# Nanobody variants against a *Clostridium botulinum* phage head closure protein

A glutamate stands out on one strand of the target, a phage head closure protein from *Clostridium botulinum*, with the starting nanobody's CDR2 loop gathered around it.

Target sequence: MQNKKQVMQQLARTKNKRIEIIITTENATDEDGFATGEDETVVKTVYANVRSLRGKEFYQASQGQAQDDKIFYINYFEGLTSKDQIKYKGELYNIVAPPTNIDEANKEYEIRARLVKSSG

Starting nanobody: QVQLVESGGGLVQAGGSLRLSCAASGFTNRKFLMAWYRQAPGKQRELVAAINETGRTNYADFVKGRFTISRGNAKNTVYLQMNSLSVEDTAVYYCATYQKISNTTLDIYWGQGTQVTVSS

Predicted complex (target, then binder):
Amino acid sequence: MQNKKQVMQQLARTKNKRIEIIITTENATDEDGFATGEDETVVKTVYANVRSLRGKEFYQASQGQAQDDKIFYINYFEGLTSKDQIKYKGELYNIVAPPTNIDEANKEYEIRARLVKSSG
Amino acid sequence: QVQLVESGGGLVQAGGSLRLSCAASGFTNRKFLMAWYRQAPGKQRELVAAINETGRTNYADFVKGRFTISRGNAKNTVYLQMNSLSVEDTAVYYCATYQKISNTTLDIYWGQGTQVTVSS
Repeated sequence: MQNKKQVMQQLARTKNKRIEIIITTENATDEDGFATGEDETVVKTVYANVRSLRGKEFYQASQGQAQDDKIFYINYFEGLTSKDQIKYKGELYNIVAPPTNIDEANKEYEIRARLVKSSG
Repeated sequence: QVQLVESGGGLVQAGGSLRLSCAASGFTNRKFLMAWYRQAPGKQRELVAAINETGRTNYADFVKGRFTISRGNAKNTVYLQMNSLSVEDTAVYYCATYQKISNTTLDIYWGQGTQVTVSS
């Protein structure tokens, strides 16, 4: 039987929302290893838990008009940075702070992201 | 003004093949990541395949080697060769591109879509 702590951790975050991570690498290399002088963009699909800000987070964010930011939780992978973007429900989000490797455990990221407003 | 025009959709029997084309205009001289997405009724739009600035490709797990994305001779033209089609592949297929609007921010541009219908 699992103890209470393991059961609660197992139930804490269900990752059932399909999102895309857009990863950009500057000055990428080609298949032969030669520098291209071009950026490289990679899009990968992952599953996430997605939530709105709440309580103290919401109040603090509202002071900078960032109360509509979303928090994404995804499984860890090496190399995620604040230069990357998230696509969720057809909309692009900028990562607005370095992703948090929860407890330094290499298991889960917590990501704060802000909707990209398209020019109209 | 970025514009994307899809073609090649239609009705095909299960097991059959289709080749989709996307022609992009309004671009500068450089290459961009281009992608195919699809949306079946009642489902969210999902990534099918992408080809990036350096020619590297990425496929959704459900593709399972049946589809191939490629660039054409014309700048910013892409194709999706779809083989071994099944009824689950029925959807509107959209061409998309990710373009920088700033040094650190991408935006996404969509075509109007082309219907693919696979009959059993």

That glutamate is target E40. Numbering is sequential along each chain and follows no antibody scheme. All structures here are predictions, and each ranking is computed from the modelled interface, not measured. Every design alters the baseline, meaning the best nanobody so far, and is compared with it.

## E to S at position 53, Y to R at position 98, T to M at position 105

This design ranks far lower than the starting nanobody. Beforehand, binder E53 hydrogen-bonds to target T41, Y98 bonds to target E20 while covering I22 and V43, and T105 touches target V116. The variant cannot be placed reliably. Arginine may suit the hydrophobic patch poorly, but the substitutions cannot be judged separately.

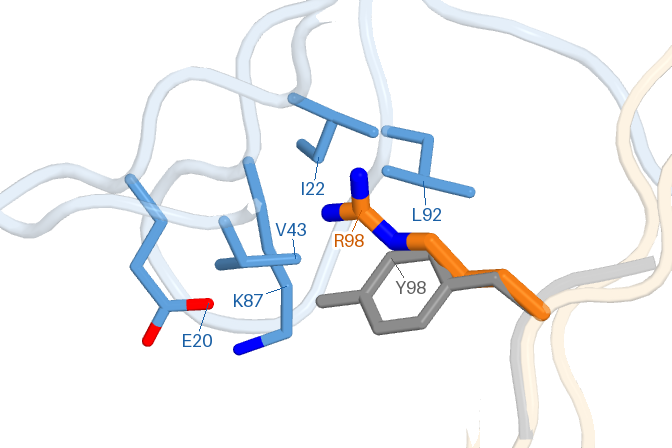
Y to R at position 98, overlaid on the earlier pose near target E20, I22 and V43, with the old side chain gray, the new one orange and target residues blue. Each close-up shows one of several predicted models, with close polar atoms joined by dashes; the text follows the consensus of the predictions, so the two can differ.

## N to Y at position 58

With tyrosine at 58, the design ranks higher and becomes the baseline. The asparagine hydrogen-bonds to the backbone of target V43. Tyrosine reaches further along the strand, lying against K44 and bonding to the backbone of T45. The ring's broad surface probably accounts for the gain, despite some lost packing elsewhere.

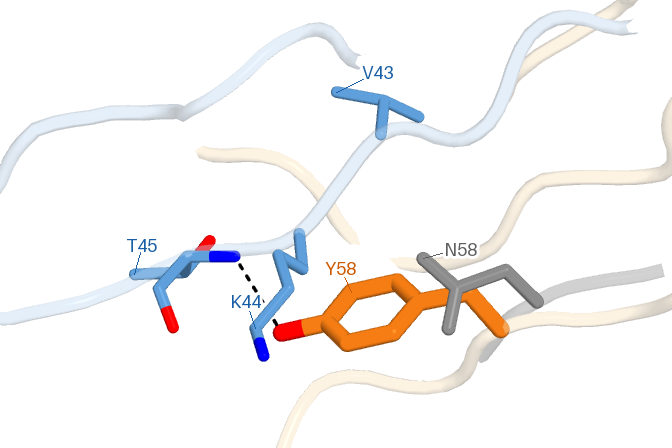
N to Y at position 58, beside target V43, K44 and T45.

## R to N at position 56

Asparagine at 56 ranks lower. Binder R56 rests against target E40 and forms a salt bridge with it. With the shorter, neutral side chain, the nanobody takes a different pose in which N56 meets target N3 and Q6. This suggests that the charge pair helps locate CDR2.

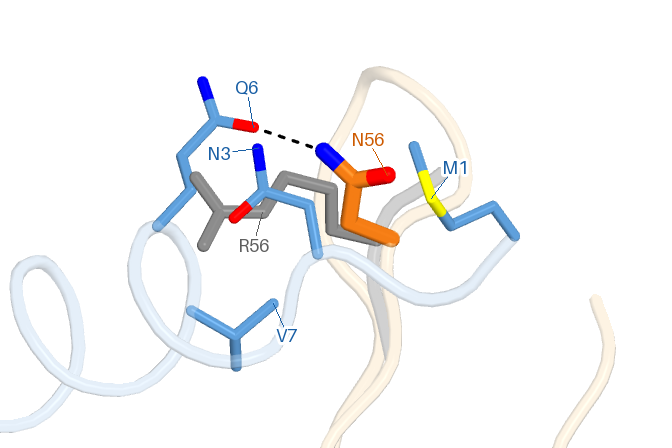
R to N at position 56 near target N3 and Q6, with the old binder overlaid on the new pose.

## R to D at position 56

The design with aspartate at 56 also ranks lower. The salt bridge to target E40 disappears and the pose again changes, leaving D56 bonded to the backbone of target N3. An acid in the original location would be expected to repel E40.

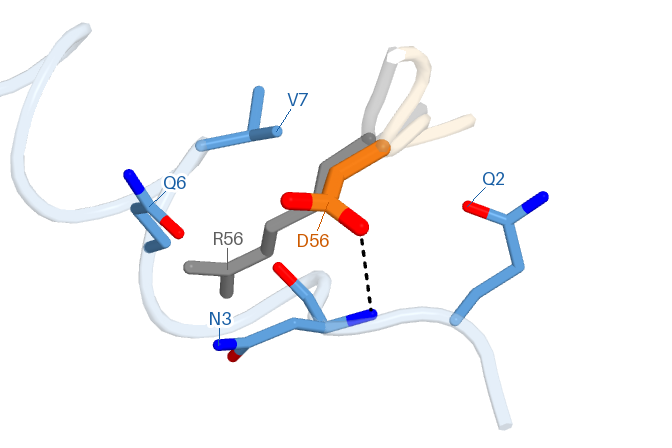
R to D at position 56 near target N3 and Q6, with the old binder overlaid on the new pose.

## Y to I at position 58, Y to L at position 98, K to R at position 100

Together these substitutions rank far lower. They remove the tyrosine that lies along target K44 and the one that contacts E20 and I22, and they alter the side chain paired with target D39. No dependable pose emerges, so the contacts cannot show which change is costly.

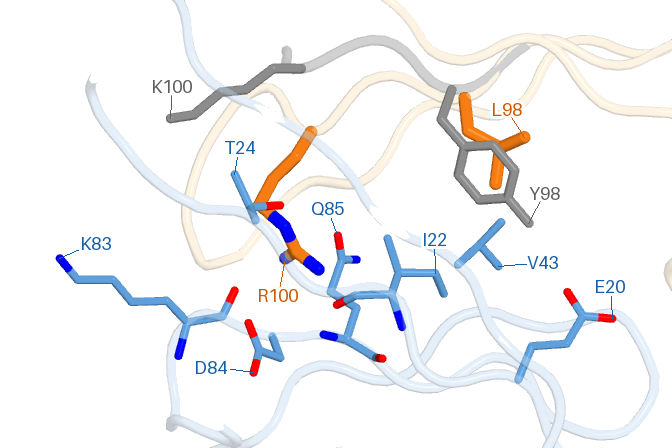
Y to L at position 98 and K to R at position 100, overlaid on the earlier pose near target E20, I22, T24 and Q85.

## Y to V at position 58

Valine at 58 lowers the ranking. It only grazes target V43, whereas tyrosine reaches K44 and T45, and binder L47 also loses contact with target V43 and K44. A small hydrophobic side chain appears too short to cover this stretch.

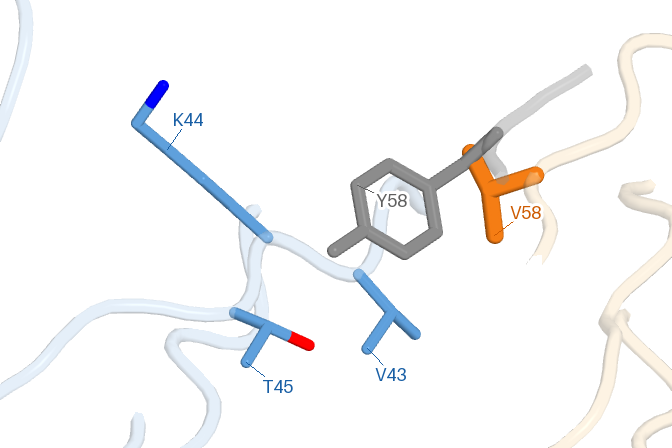
Y to V at position 58, beside target V43, K44 and T45.

## R to A at position 56

Alanine at 56 ranks lower than the baseline. The pairing with target E40 is gone, and in the altered pose A56 touches target N3. Amide, acid and methyl side chains all fall short here, which points to the loss of arginine as the shared cause.

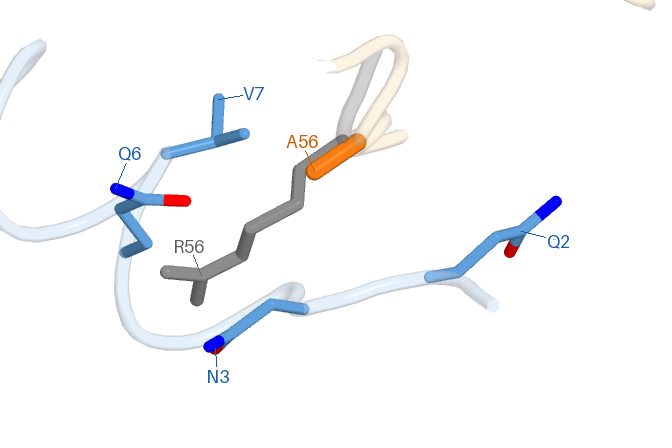
R to A at position 56 near target N3 and Q6, with the old binder overlaid on the new pose.

## N to Y at position 52

Placing tyrosine at 52 sends the design far lower. Binder N52 hydrogen-bonds to both target E40 and the backbone of T41, while the variant has no trustworthy placement. A bulky ring probably cannot reproduce the close fit of the small amide.

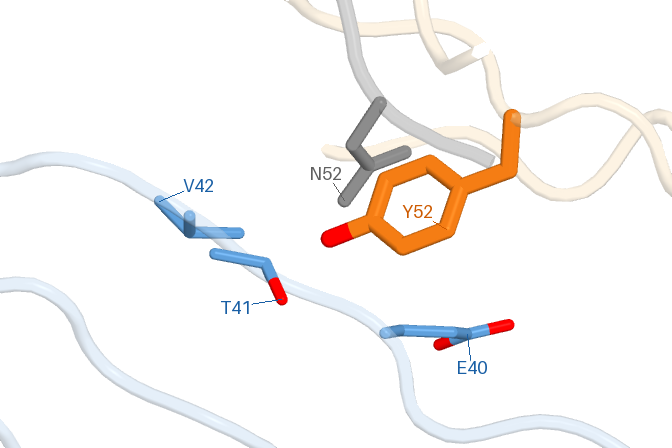
N to Y at position 52, beside target E40, T41 and V42.

## A to Y at position 50, T to K at position 54, I to Y at position 108

This combination ranks far lower. In the baseline, A50 just brushes target V43, T54 bonds to target E40, and I108 lies against target K87 and L92. Every replacement is larger, so crowding is plausible, but the pose is too uncertain to locate a clash.

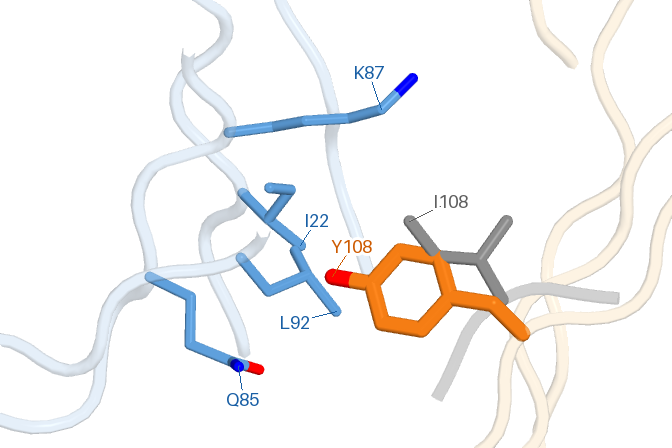
I to Y at position 108, overlaid on the earlier pose near target K87 and L92.

## L to A at position 33

Trimmed to alanine at 33, the nanobody ranks far lower. Leucine spans target T41, V42 and V43, and without it the prediction settles on no clear pose. Hydrophobic bulk over the middle of this strand seems central to the interface.

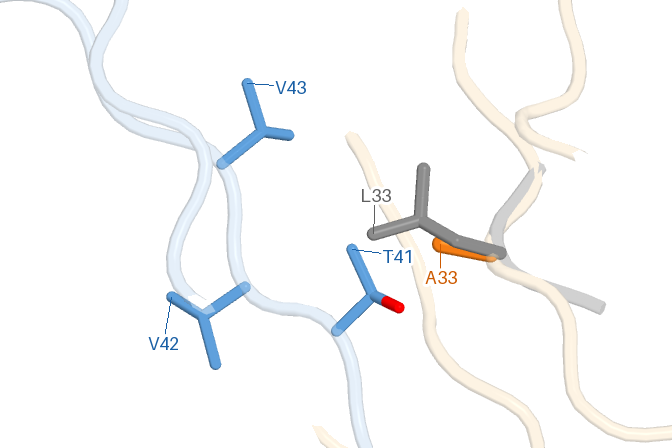
L to A at position 33, overlaid on the earlier pose near target T41, V42 and V43.

## I to E at position 108

Glutamate at 108 ranks higher and joins Y58 in the baseline. Isoleucine offers only nonpolar contact with target K87 and L92, whereas glutamate forms a salt bridge with K87. Nearby, binder Y98 moves its hydrogen bond from target E20 to K87, and binder K100 leaves target D39 for T24. Giving K87 polar partners likely outweighs the lost contacts.

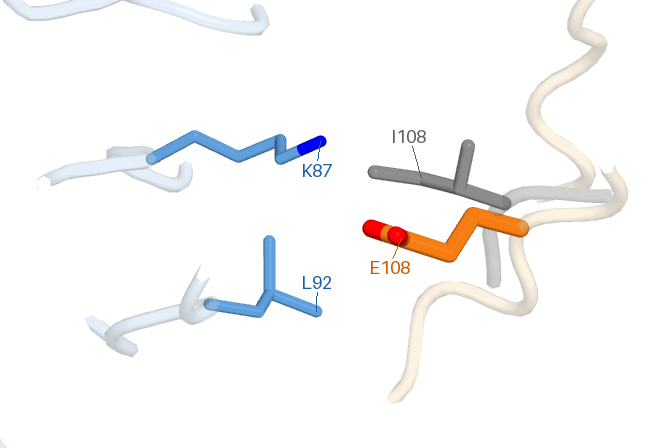
I to E at position 108, beside target K87 and L92.

## R to S at position 30, L to P at position 33, L to N at position 106

The resulting design ranks far lower. Baseline R30 pairs with target D39, L33 covers target T41 and V43, and L106 sits against target I22 and L92. The variant's placement is unresolved. Losing leucine at 33 is a reasonable suspect, given the alanine result, but the other substitutions may contribute.

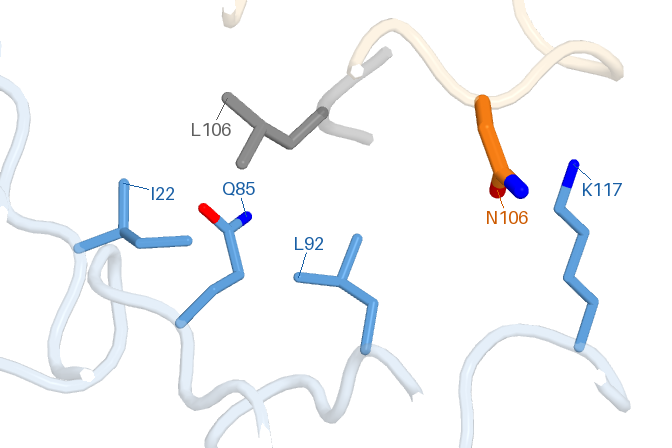
L to N at position 106, overlaid on the earlier pose near target I22, Q85 and L92.

## T to R at position 54

Arginine at 54 leaves the ranking about level, so the baseline keeps threonine. Both touch target E40, and arginine adds contact with T36 and a salt bridge to E38. Binder L33 and E53 meanwhile lose some packing, which may cancel the benefit.

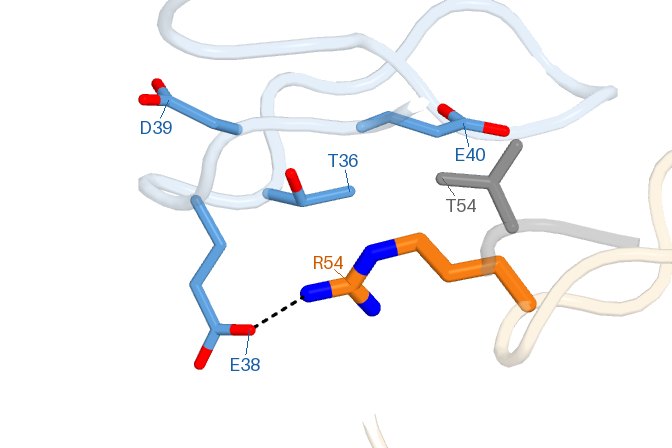
T to R at position 54, beside target T36, E38 and E40.

## L to A at position 33, E to S at position 53, K to F at position 100

With these substitutions the design ranks far lower. The pose shifts, and A33 only skims the strand that leucine covers. S53 bonds to target E40 in place of T41, and F100 lies on target I22 and L92 in place of T24. Binder N52 also loses its bond to the target T41 backbone. Alanine at 33 is costly alone on an earlier baseline and could explain much of this drop.

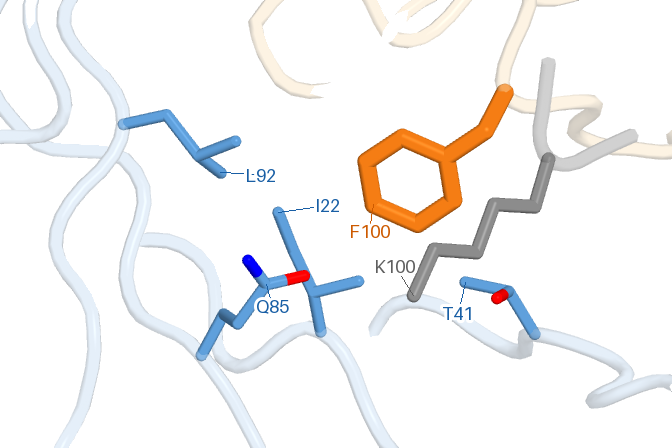
K to F at position 100 near target I22 and L92, with the old binder overlaid on the new pose.

## E to S at position 53

On its own, serine at 53 ranks lower. Glutamate lies along target D39, E40 and T41 and hydrogen-bonds to the side chain and backbone of T41. Serine keeps no lasting contact, presumably for lack of reach in this pose.

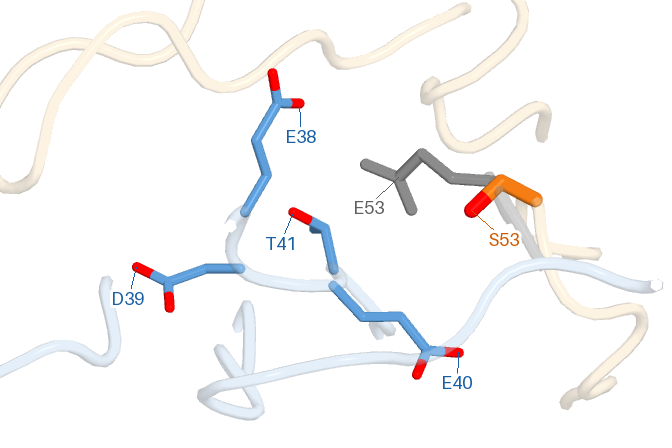
E to S at position 53, beside target D39, E40 and T41.

## L to I at position 33, Y to F at position 58, Y to L at position 98

This design ranks higher, and all three substitutions enter the baseline. I33 adds target V42 to leucine's contacts with T41 and V43. F58 gives up the backbone hydrogen bond but lies along target V43, K44 and T45. L98 touches target V43, where tyrosine meets I22 and K87. Binder K31 also gains a salt bridge to target E38, while E53 loses contacts.

Closer hydrophobic packing around target V43 may explain the gain, though no single substitution can be credited. L98 also appears in an earlier design that ranks far lower, so a poor combination does not rule out each of its members.

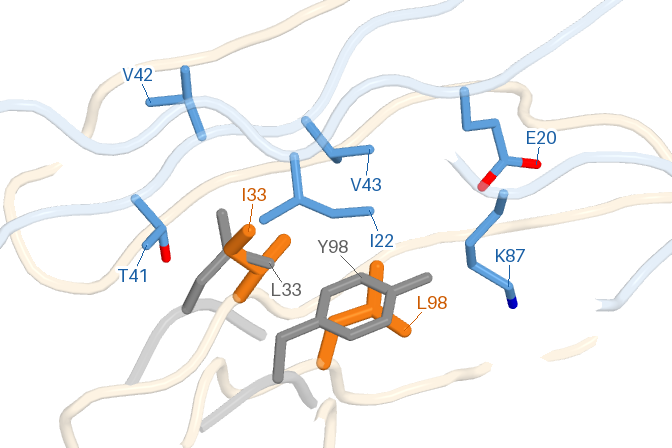
L to I at position 33 and Y to L at position 98, near target I22, T41, V42 and V43.

## T to R at position 54, alongside I33, F58 and L98

On this baseline, arginine at 54 again ranks about the same and is not kept. It trades threonine's hydrogen bond to target E40 for a salt bridge. Binder R56 already pairs with E40, so another positive charge may add little.

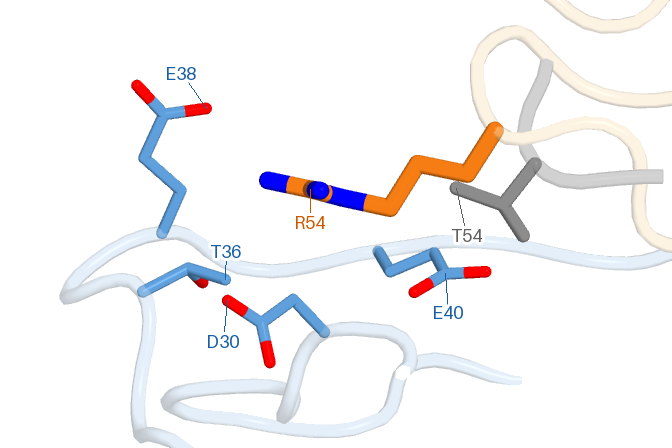
T to R at position 54, near target D30, T36, E38 and E40.

## N to S at position 52

Serine at 52 ranks far lower. It still hydrogen-bonds to target E40 but lacks asparagine's bond to the T41 backbone. Binder E53 regains bonds to target T41, while K31 loses its salt bridge to target E38. Since both larger and smaller replacements fare badly, asparagine's particular length and paired donor and acceptor seem to matter.

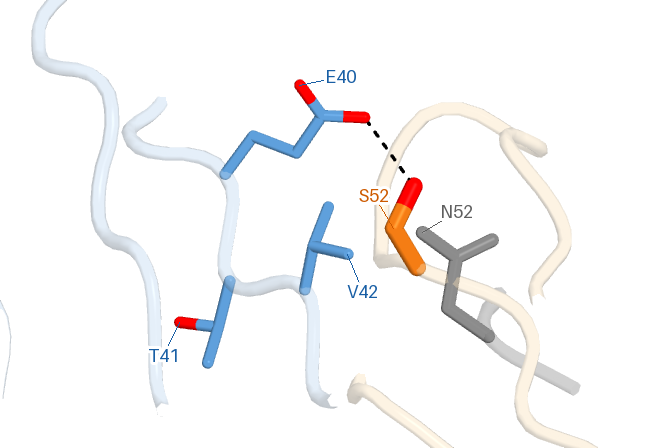
N to S at position 52, beside target E40, T41 and V42.

## The final design

The best design overall carries L to I at position 33, N to F at position 58, Y to L at position 98 and I to E at position 108. It ranks far higher than the start, and its interface is predicted with confidence.

Final sequence: QVQLVESGGGLVQAGGSLRLSCAASGFTNRKFIMAWYRQAPGKQRELVAAINETGRTFYADFVKGRFTISRGNAKNTVYLQMNSLSVEDTAVYYCATLQKISNTTLDEYWGQGTQVTVSS

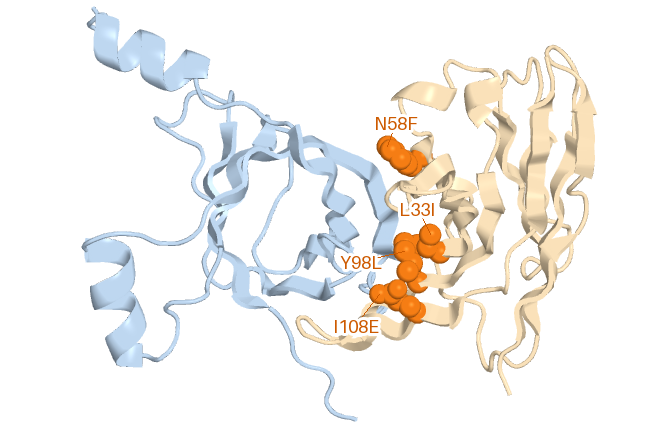
The whole final complex, with the target pale blue, the binder pale orange and side chains that differ from the start as orange spheres.

## What this target wants from a binder

The predictions favor a binder that follows the target strand from E40 to T45. At its acidic end, they favor asparagine at binder position 52, linking target E40 and the T41 backbone, and arginine at 56, pairing with E40. Around target V43 they favor leucine or isoleucine at 33 and an aromatic ring at 58, with I33, F58 and L98 the best combination tried. In CDR3, glutamate at 108 complements target K87, while binder L106 covers target I22 and L92, although its contribution is not tested alone.

The predictions disfavor alanine at 33, valine at 58, serine or tyrosine at 52, and short neutral or acidic residues at 56. Serine at 53 also ranks lower on a baseline where glutamate contacts the strand. Position 54 accepts threonine or arginine, and the extra salt bridge there brings no clear predicted gain.